User: The target is a DUF4286 family protein from Chitinophagaceae.

Target sequence: MLIYNITMQAEWQIHDAWLLWMYETYLPYAMESGCFEKYQLVQLLETDDSEGPTYALQLYAQSKADYNRYLELYLPQIEHQSLEKWEGSLVSFATLMQVVE

Starting antibody Fv, numbered sequentially along each chain: VH: EVQLEESGGGLVTPGGSLRLSCAASGYTFSKHNMSWVRQTPEKRLEWVAFISYDGSKKSYPDTVKGRFTISRDDAKNTLYLQMSSLQSEDTAMYYCTRTNPSGFGYWGRGTTLTVSS VL: QAVVTQESALTTSPGETVTLTCRSSTGAVTFGHFANWVQEKPDHLFTGLIGATNRRFAGVPVRFSGSLIGGKAALTITGAQTEDEAIYFCALKYNGHRVFGGGTKLTVL

The two are predicted to dock like this:
Amino acid sequence: MLIYNITMQAEWQIHDAWLLWMYETYLPYAMESGCFEKYQLVQLLETDDSEGPTYALQLYAQSKADYNRYLELYLPQIEHQSLEKWEGSLVSFATLMQVVE
Amino acid sequence: EVQLEESGGGLVTPGGSLRLSCAASGYTFSKHNMSWVRQTPEKRLEWVAFISYDGSKKSYPDTVKGRFTISRDDAKNTLYLQMSSLQSEDTAMYYCTRTNPSGFGYWGRGTTLTVSS
Amino acid sequence: QAVVTQESALTTSPGETVTLTCRSSTGAVTFGHFANWVQEKPDHLFTGLIGATNRRFAGVPVRFSGSLIGGKAALTITGAQTEDEAIYFCALKYNGHRVFGGGTKLTVL
């Protein structure tokens, strides 16, 4: 089981609109790809939130093949849409993790 | 058309106080975070203050914490930096910037502070 | 206290590709440092070029690009022009605070 973890910081001015977009657009798109079994969206605590809150989106894939299929076929479209909509008000980076327990 | 114009710089003796202003135009000031950045005579850049779009969050590096206060007046489209207990190390060109999580995108032309006896 | 280090000076020629680097004393630079590149031209004209490692600010020419190379942030100018002669600063984000490098003077001859 792999976790595609996306750390995201959304500035306060866009926060409510961005969170709604995550639930209405981003998450349905990611899950409808069939590449992930489940997700978890969590907010990081005890971090500097002067510019905005930081979230981690954890997308659970059964295999490297599912993860690779998502990156190749699905991720580019939603990343492009996200960049157009939020520009520099949203920043993110990704980490691939493996479940050890 | 984002335009930022700093003013209020000058010569101050050690221990003195000064307030800088930054007039903003060409965008909706109340919807954007702002920062102050200074460039020392050695050409080093240092971030010195941040304020969120609604003024609810402010942050400073340890070097100026307790001596500098950032504020904004959205009715006047103006950013301020109140500086006190000034030392020679505070001598610099001070810039206001419009900032977001990706970085410092728009800069003013700066105003000079000299702290000298 | 983190220290950000850049080349002090680089020389290139019109039409050449040049890469400036930005190193962190704390280890490899990652996307989570949200590297920001700023250009200073005479007199005290500062312009944001790149934010969040690889995102051009509006109006920035496409010849400027940002990336991570070998554990450093990198600014690449593809097809340098004479007007690109400037001082280039990088800033890295550490727990919400940004720290600048010493700047790289780029000469275009």
């Amino acid at each position: 089981m792999l976790i595609y973890n996306i750390t995201m910081q959304a500035e306060w001015q866009i926060h409510d609109a961005w969170l709604l977009w995550m639930y209405e657009t981003y998450l349905p798109y990611a899950m409808e790809s069939g590449c992930f079994e489940k997700y978890q969206l969590v907010q990081l605590l005890e971090t500097d939130d002067s510019e905005g809150p930081t979230y981690a989106l954890q997308l659970y894939a059964q295999s490297k093949a599912d993860y690779n299929r998502y990156l190749e076929l699905y991720l580019p479209q939603i990343e492009h849409q996200s960049l157009e909509k939020w520009e520099g008000s949203l920043v993110s980076f990704a980490t691939l993790m493996q479940v050890v327990e | 058309e984002v335009q930022l114009e700093e003013s209020g710089g000058g010569l101050v003796t050690p221990g003195g106080s000064l307030r800088l202003s930054c007039a903003a135009s060409g965008y909706t000031f109340s919807k954007h975070n702002m920062s102050w950045v200074r460039q020392t005579p050695e050409k080093r850049l240092e971030w010195v203050a941040f304020i969120s779009y609604d003024g609810s969050k402010k942050s400073y590096p340890d070097t100026v914490k307790g001596r500098f206060t950032i504020s904004r007046d959205d009715a006047k489209n103006t950013l301020y930096l109140q500086m006190s207990s000034l030392q020679s190390e505070d001598t610099a060109m001070y810039y206001c910037t419009r900032t977001n999580p990706s970085g410092f995108g728009y800069w003013g032309r700066g105003t000079t502070l000299t702290v000298s006896s | 206290q983190a220290v950000v280090t850049q080349e002090s000076a680089l020389t290139t020629s019109p039409g050449e590709t040049v890469t400036l680097t930005c190193r962190s004393s704390t280890g490899a630079v990652t996307f989570g440092h949200f590297a920001n590149w700023v250009q200073e031209k005479p007199d005290h004209l500062f312009t944001g070029l790149i934010g969040a490692t690889n995102r051009r600010f509006a109006g920035v020419p496409v010849r400027f690009s940002g990336s991570l190379i070998g554990g450093k942030a990198a600014l690449t100018i593809t097809g340098a022009q004479t007007e690109d002669e400037a001082i280039y600063f990088c800033a890295l984000k550490y727990n919400g605070h940004r720290v600048f490098g010493g700047g790289t003077k780029l000469t275009v001859l």

All structures and outcomes are computed predictions, with no lab measurement behind them.

What does heavy S102T + light G96S do?

Reply: Heavy S102 shares a backbone hydrogen bond with target G88, and light G96 grazes target D48. Predicted affinity falls, so the start remains the running best. The threonine packs against target G88 and V91 without that bond, while the new serine hydrogen-bonds to target D48. The lost backbone bond may outweigh the gains.

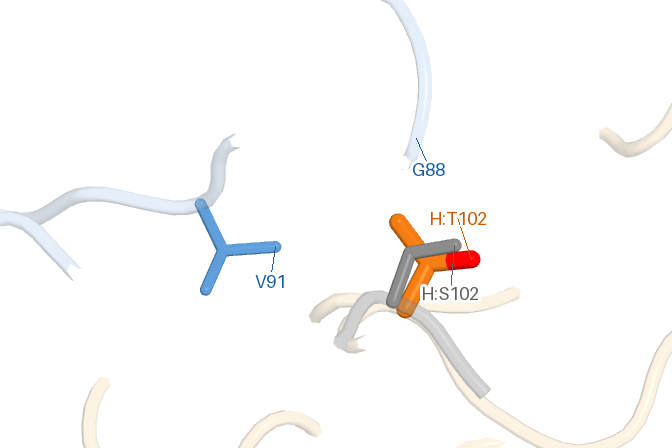
Heavy S102T beside target G88 and V91, with the old side chain gray, the new one orange and target residues blue. Here and below, any dashes link polar atoms that lie close in one sampled model; a bond that most other predictions lack is treated as absent in the text.

User: And heavy Y53P + heavy N100E + light F34V?

Reply: Heavy Y53 rests on target W12 and Q13, heavy N100 on target G88, and light F34 on target V91, S92 and F93. This design is predicted to bind far worse and is dropped. No reliable pose emerges, though proline plausibly removes aromatic packing and distorts its loop.

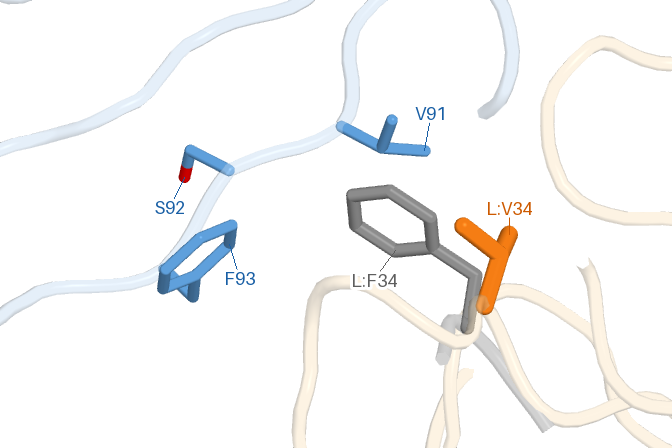
Light F34V, overlaid on the earlier pose, with target V91, S92 and F93.

User: What about heavy S52N + heavy K57R + light G32A?

Reply: Heavy S52 grazes target S50, and light G32 target F93. Heavy K57 contacts target W12 and S50 and salt-bridges D49. Predicted affinity rises, making this the running best. Arginine preserves the lysine's contacts, asparagine brushes target W12 and S50, and alanine packs against target F93. Its added methyl may help, but no mutation is tested alone.

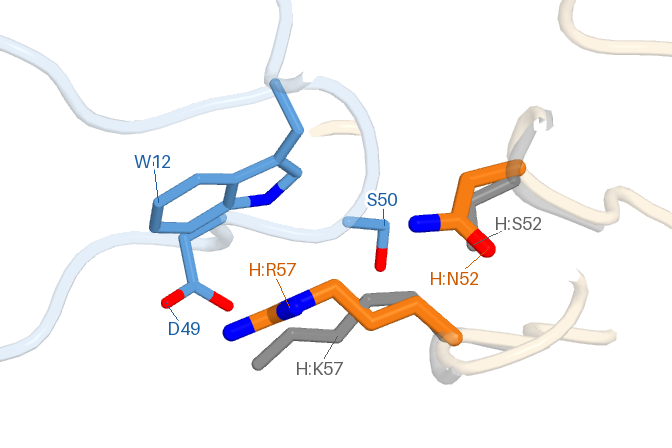
Heavy K57R + heavy S52N near target W12, D49 and S50.

User: How does heavy K31I + heavy S102G fare?

Reply: Heavy K31 skims target Q13, and heavy S102 now only brushes target G88 and V91. The pair is predicted to be damaging and is left behind. Isoleucine's backbone hydrogen-bonds to target Q13, while glycine scarcely reaches V91. Heavy P101 loses packing against target E51 and S89, perhaps because glycine loosens their shared loop.

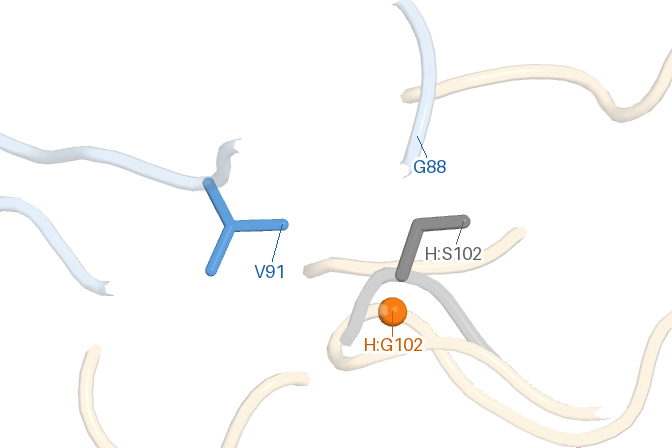
Heavy S102G with target G88 and V91.

User: What happens with heavy F50I + light F34I?

Reply: Heavy F50 lies against target S50 and E51, and light F34 spans target V91 to F93. The mutations are predicted to stabilize the complex and join the running best. Heavy I50 keeps target E51, and light I34 keeps target V91. Heavy N52 now packs against target W12, and heavy S59 hydrogen-bonds to target D48, suggesting that smaller side chains let neighbours settle closer.

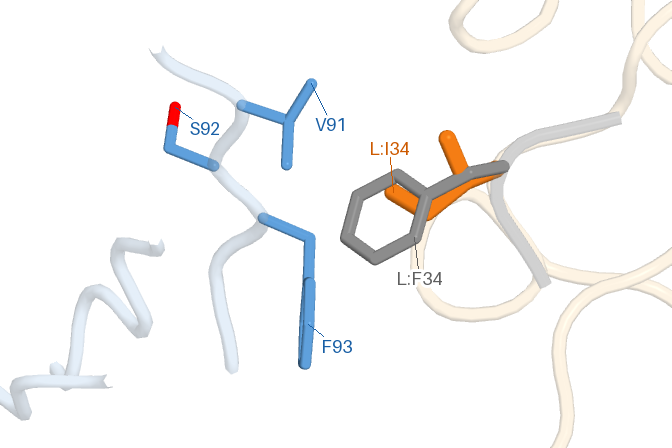
Light F34I beside target V91, S92 and F93.

User: And heavy N52Q + heavy R57S?

Reply: Both original residues contact target W12, and the arginine also meets S50 and pairs with D49. Predicted affinity falls sharply, so neither mutation is kept. Glutamine hydrogen-bonds to target W12 and the S50 backbone, but serine makes no lasting contact. Losing the salt bridge probably matters, as may the lost hydrogen bonds from heavy N33 and S59.

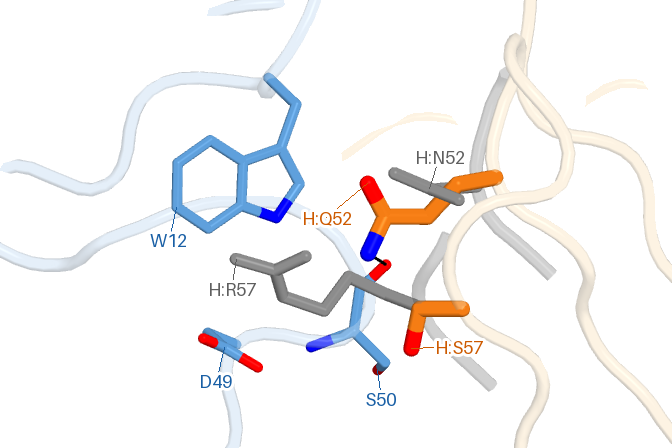
Heavy N52Q + heavy R57S with target W12, D49 and S50.

User: What of heavy K58H + light R55L + light G96Y?

Reply: Heavy K58 grazes target S50, and light G96 target D48. Light R55 contacts target L83 and hydrogen-bonds to the E87 and L90 backbones. This design is predicted to bind better and becomes the running best. Histidine stays peripheral, and leucine retains the nonpolar contact with target L83. Tyrosine packs against target Q9, T47 and D48 and hydrogen-bonds to T54. Filling that space may offset the arginine's lost bonds and one from light K93 to target Q9.

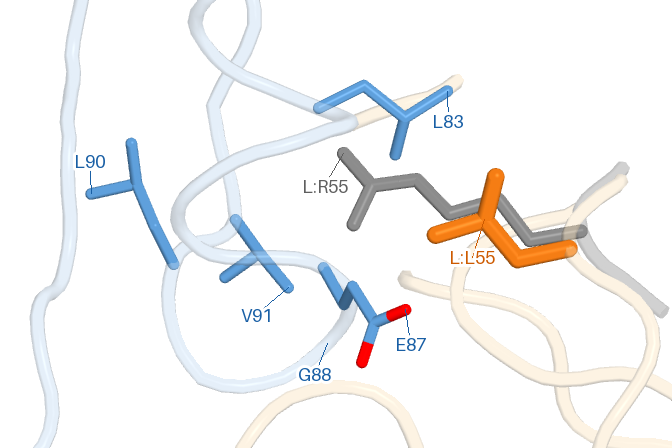
Light R55L among target L83, E87, G88, L90 and V91.

User: How about heavy I50N + heavy P101F?

Reply: Heavy I50 touches target E51, and heavy P101 sits against target E11, S89 and V91. The pair is predicted to be very damaging and is discarded. Asparagine hardly reaches target E51. Phenylalanine makes broad contact, including target Q9, while light Y96 loses its packing on target Q9 and T47. The new ring may displace a useful neighbour.

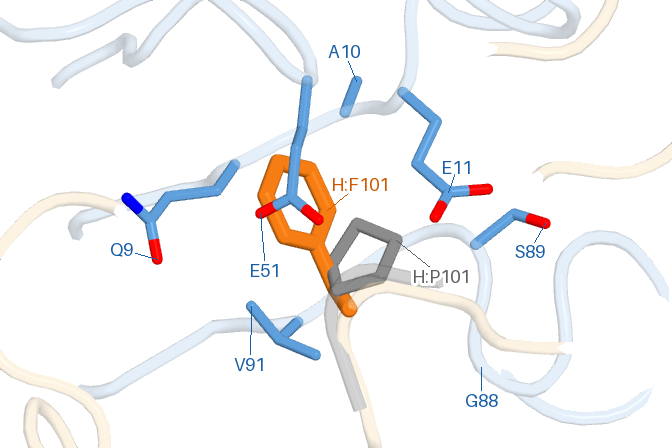
Heavy P101F amid target residues including Q9, E11, E51 and V91.

User: What does light Y96N + light R98K do?

Reply: Light Y96 engages target Q9, T47, D48 and T54, while light R98 salt-bridges target E51. Predicted affinity falls, and the running best stands. Lysine keeps the bridge, but asparagine holds only target D48, to which light H97 loses its hydrogen bond. The tyrosine's reach is probably missed.

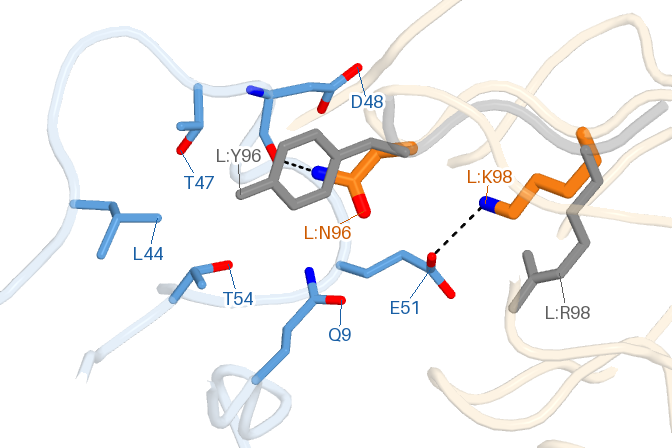
Light Y96N + light R98K near target Q9, T47, D48, E51 and T54.

User: And heavy S59V + heavy S102N + light L55F?

Reply: Heavy S59 hydrogen-bonds to target D48, heavy S102's backbone bonds to target G88, and light L55 meets target L83. The combination is predicted to destabilize the complex greatly and is set aside. Valine lacks serine's hydroxyl, but the pose is too uncertain to establish a cause.

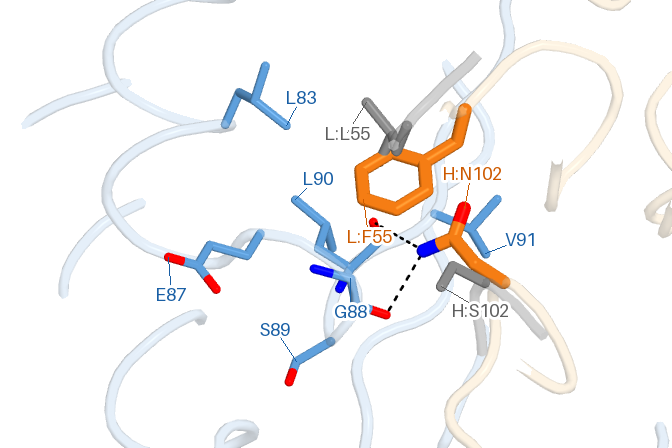
Heavy S102N + light L55F with target L83 and E87 through V91.

User: What about heavy N33K + heavy H58D + heavy S59Y?

Reply: Heavy N33 lightly touches target E11 and E51, heavy H58 skims target S50, and heavy S59 bonds to target D48. Predicted affinity drops steeply, so nothing carries forward. With no dependable pose, crowding by lysine or tyrosine is only a guess.

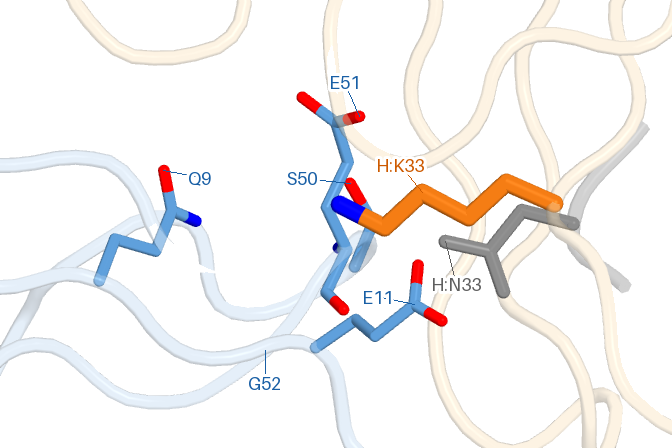
Heavy N33K, overlaid on the earlier pose, near target Q9, E11 and S50 through G52.

User: How does heavy N33H + heavy P101F + light Y96G fare?

Reply: Heavy N33 brushes target E11 and E51, heavy P101 contacts target E11, S89 and V91, and light Y96 reaches target Q9, T47, D48 and T54. The design is predicted to bind much worse and is dropped. Its placement is unresolved, but losing proline and introducing glycine could loosen both loops.

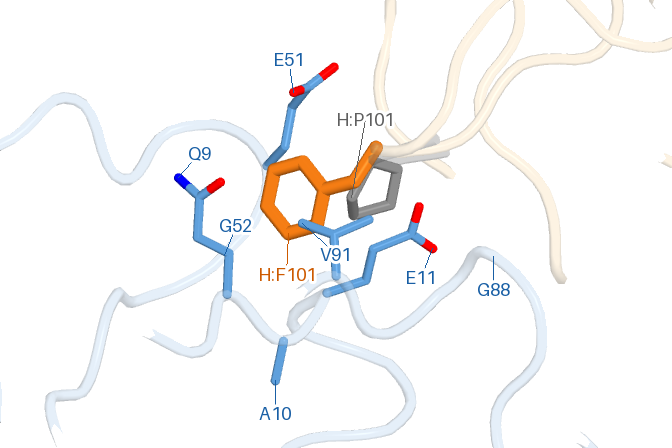
Heavy P101F with target Q9 through E11, E51, G88 and V91.

User: And heavy I50M + heavy R57H + light Y96E?

Reply: Heavy I50 meets target E51, heavy R57 contacts target W12, D49 and S50, and light Y96 covers the patch around target T47. Predicted affinity falls far below the running best, which stays. Methionine packs against target S50 and E51, and histidine keeps the arginine's packing without its salt bridge. Glutamate hydrogen-bonds to target Q9 but sits near E51. A more negative binder probably suits this acidic loop poorly.

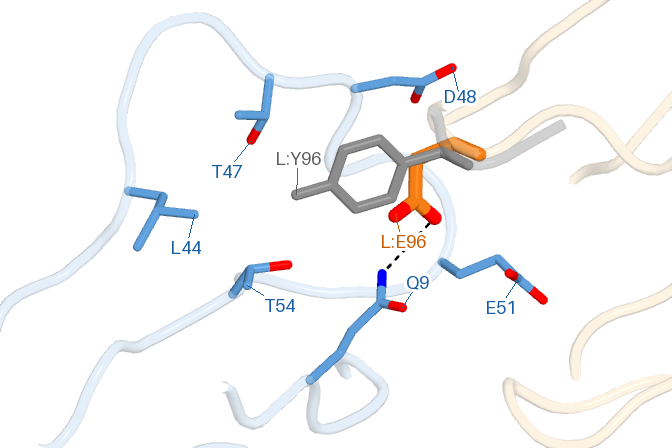
Light Y96E beside target Q9, T47, D48, E51 and T54.

User: What happens with heavy N52V + heavy P101A + light L55H?

Reply: Heavy N52 rests on target W12, heavy P101 on target E11, S89 and V91, and light L55 on target L83. The set is predicted to be strongly damaging and is not kept. Histidine retains target L83, but valine loses W12, and alanine loses S89 and V91 despite gaining backbone bonds to E11 and G88. Reduced packing and loop rigidity may be responsible.

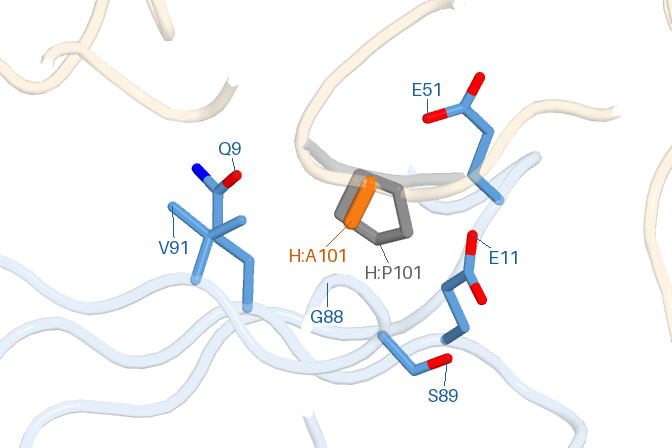
Heavy P101A near target E11, G88, S89 and V91.

User: What about heavy S102D + light R98D?

Reply: Heavy S102 bonds to target G88 through its backbone, and light R98 pairs with target E51. The mutations are predicted to destabilize the complex severely and are rejected. No trustworthy pose results, though aspartate at light 98 would plausibly turn attraction to target E51 into repulsion.

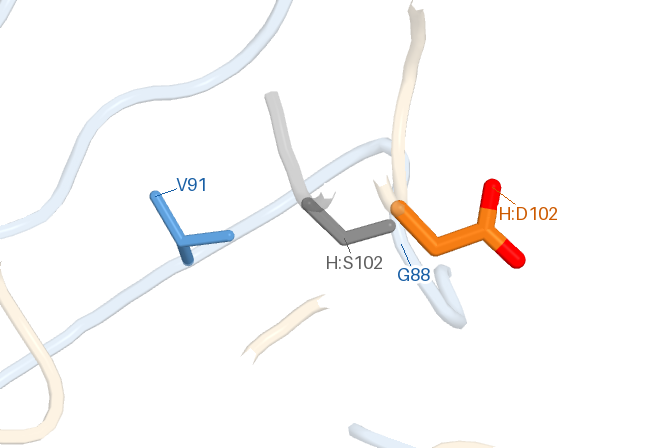
Heavy S102D, overlaid on the earlier pose, with target G88 and V91.

User: Which design is best overall, and what does this target want?

Reply: The best carries heavy F50I + S52N + K57R + K58H and light G32A + F34I + R55L + G96Y. It is predicted to bind far better than the start, with a confidently modelled interface.

Its sequence: VH: EVQLEESGGGLVTPGGSLRLSCAASGYTFSKHNMSWVRQTPEKRLEWVAIINYDGSRHSYPDTVKGRFTISRDDAKNTLYLQMSSLQSEDTAMYYCTRTNPSGFGYWGRGTTLTVSS VL: QAVVTQESALTTSPGETVTLTCRSSTGAVTFAHIANWVQEKPDHLFTGLIGATNLRFAGVPVRFSGSLIGGKAALTITGAQTEDEAIYFCALKYNYHRVFGGGTKLTVL

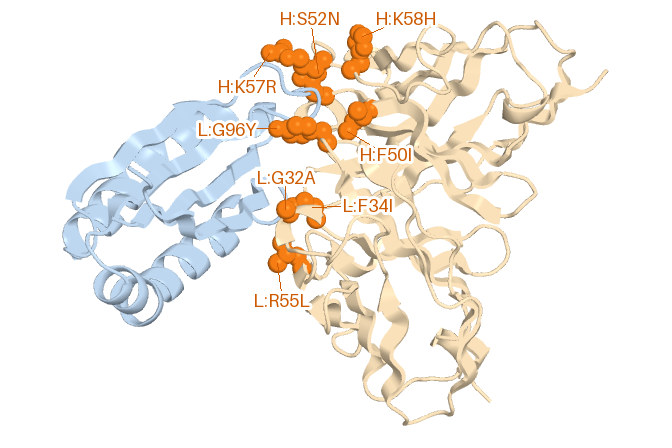
The whole final complex, target pale blue and binder pale orange, with side chains that differ from the start as orange spheres.

The predictions favor positive charges facing the target's acidic loop: heavy R57 at target D49, and light K93 and R98 at target E51. They also favor hydrogen-bonding partners for target D48 at heavy S59 and light H97, with a large polar aromatic, light Y96, reaching target T54.

Elsewhere they favor modest nonpolar side chains: heavy I50 against target E51, and light A32, I34 and L55 against target F93, V91 and L83, respectively. Heavy N52 and Y53 cover target W12, while heavy N100, P101 and S102 fit around target G88 and V91.

Because mutations come in groups, individual preferences remain inferences. The predictions argue against adding acids near the acidic loop, removing its salt bridges, or replacing heavy P101, heavy S102 or light Y96, even when the replacement makes new contacts.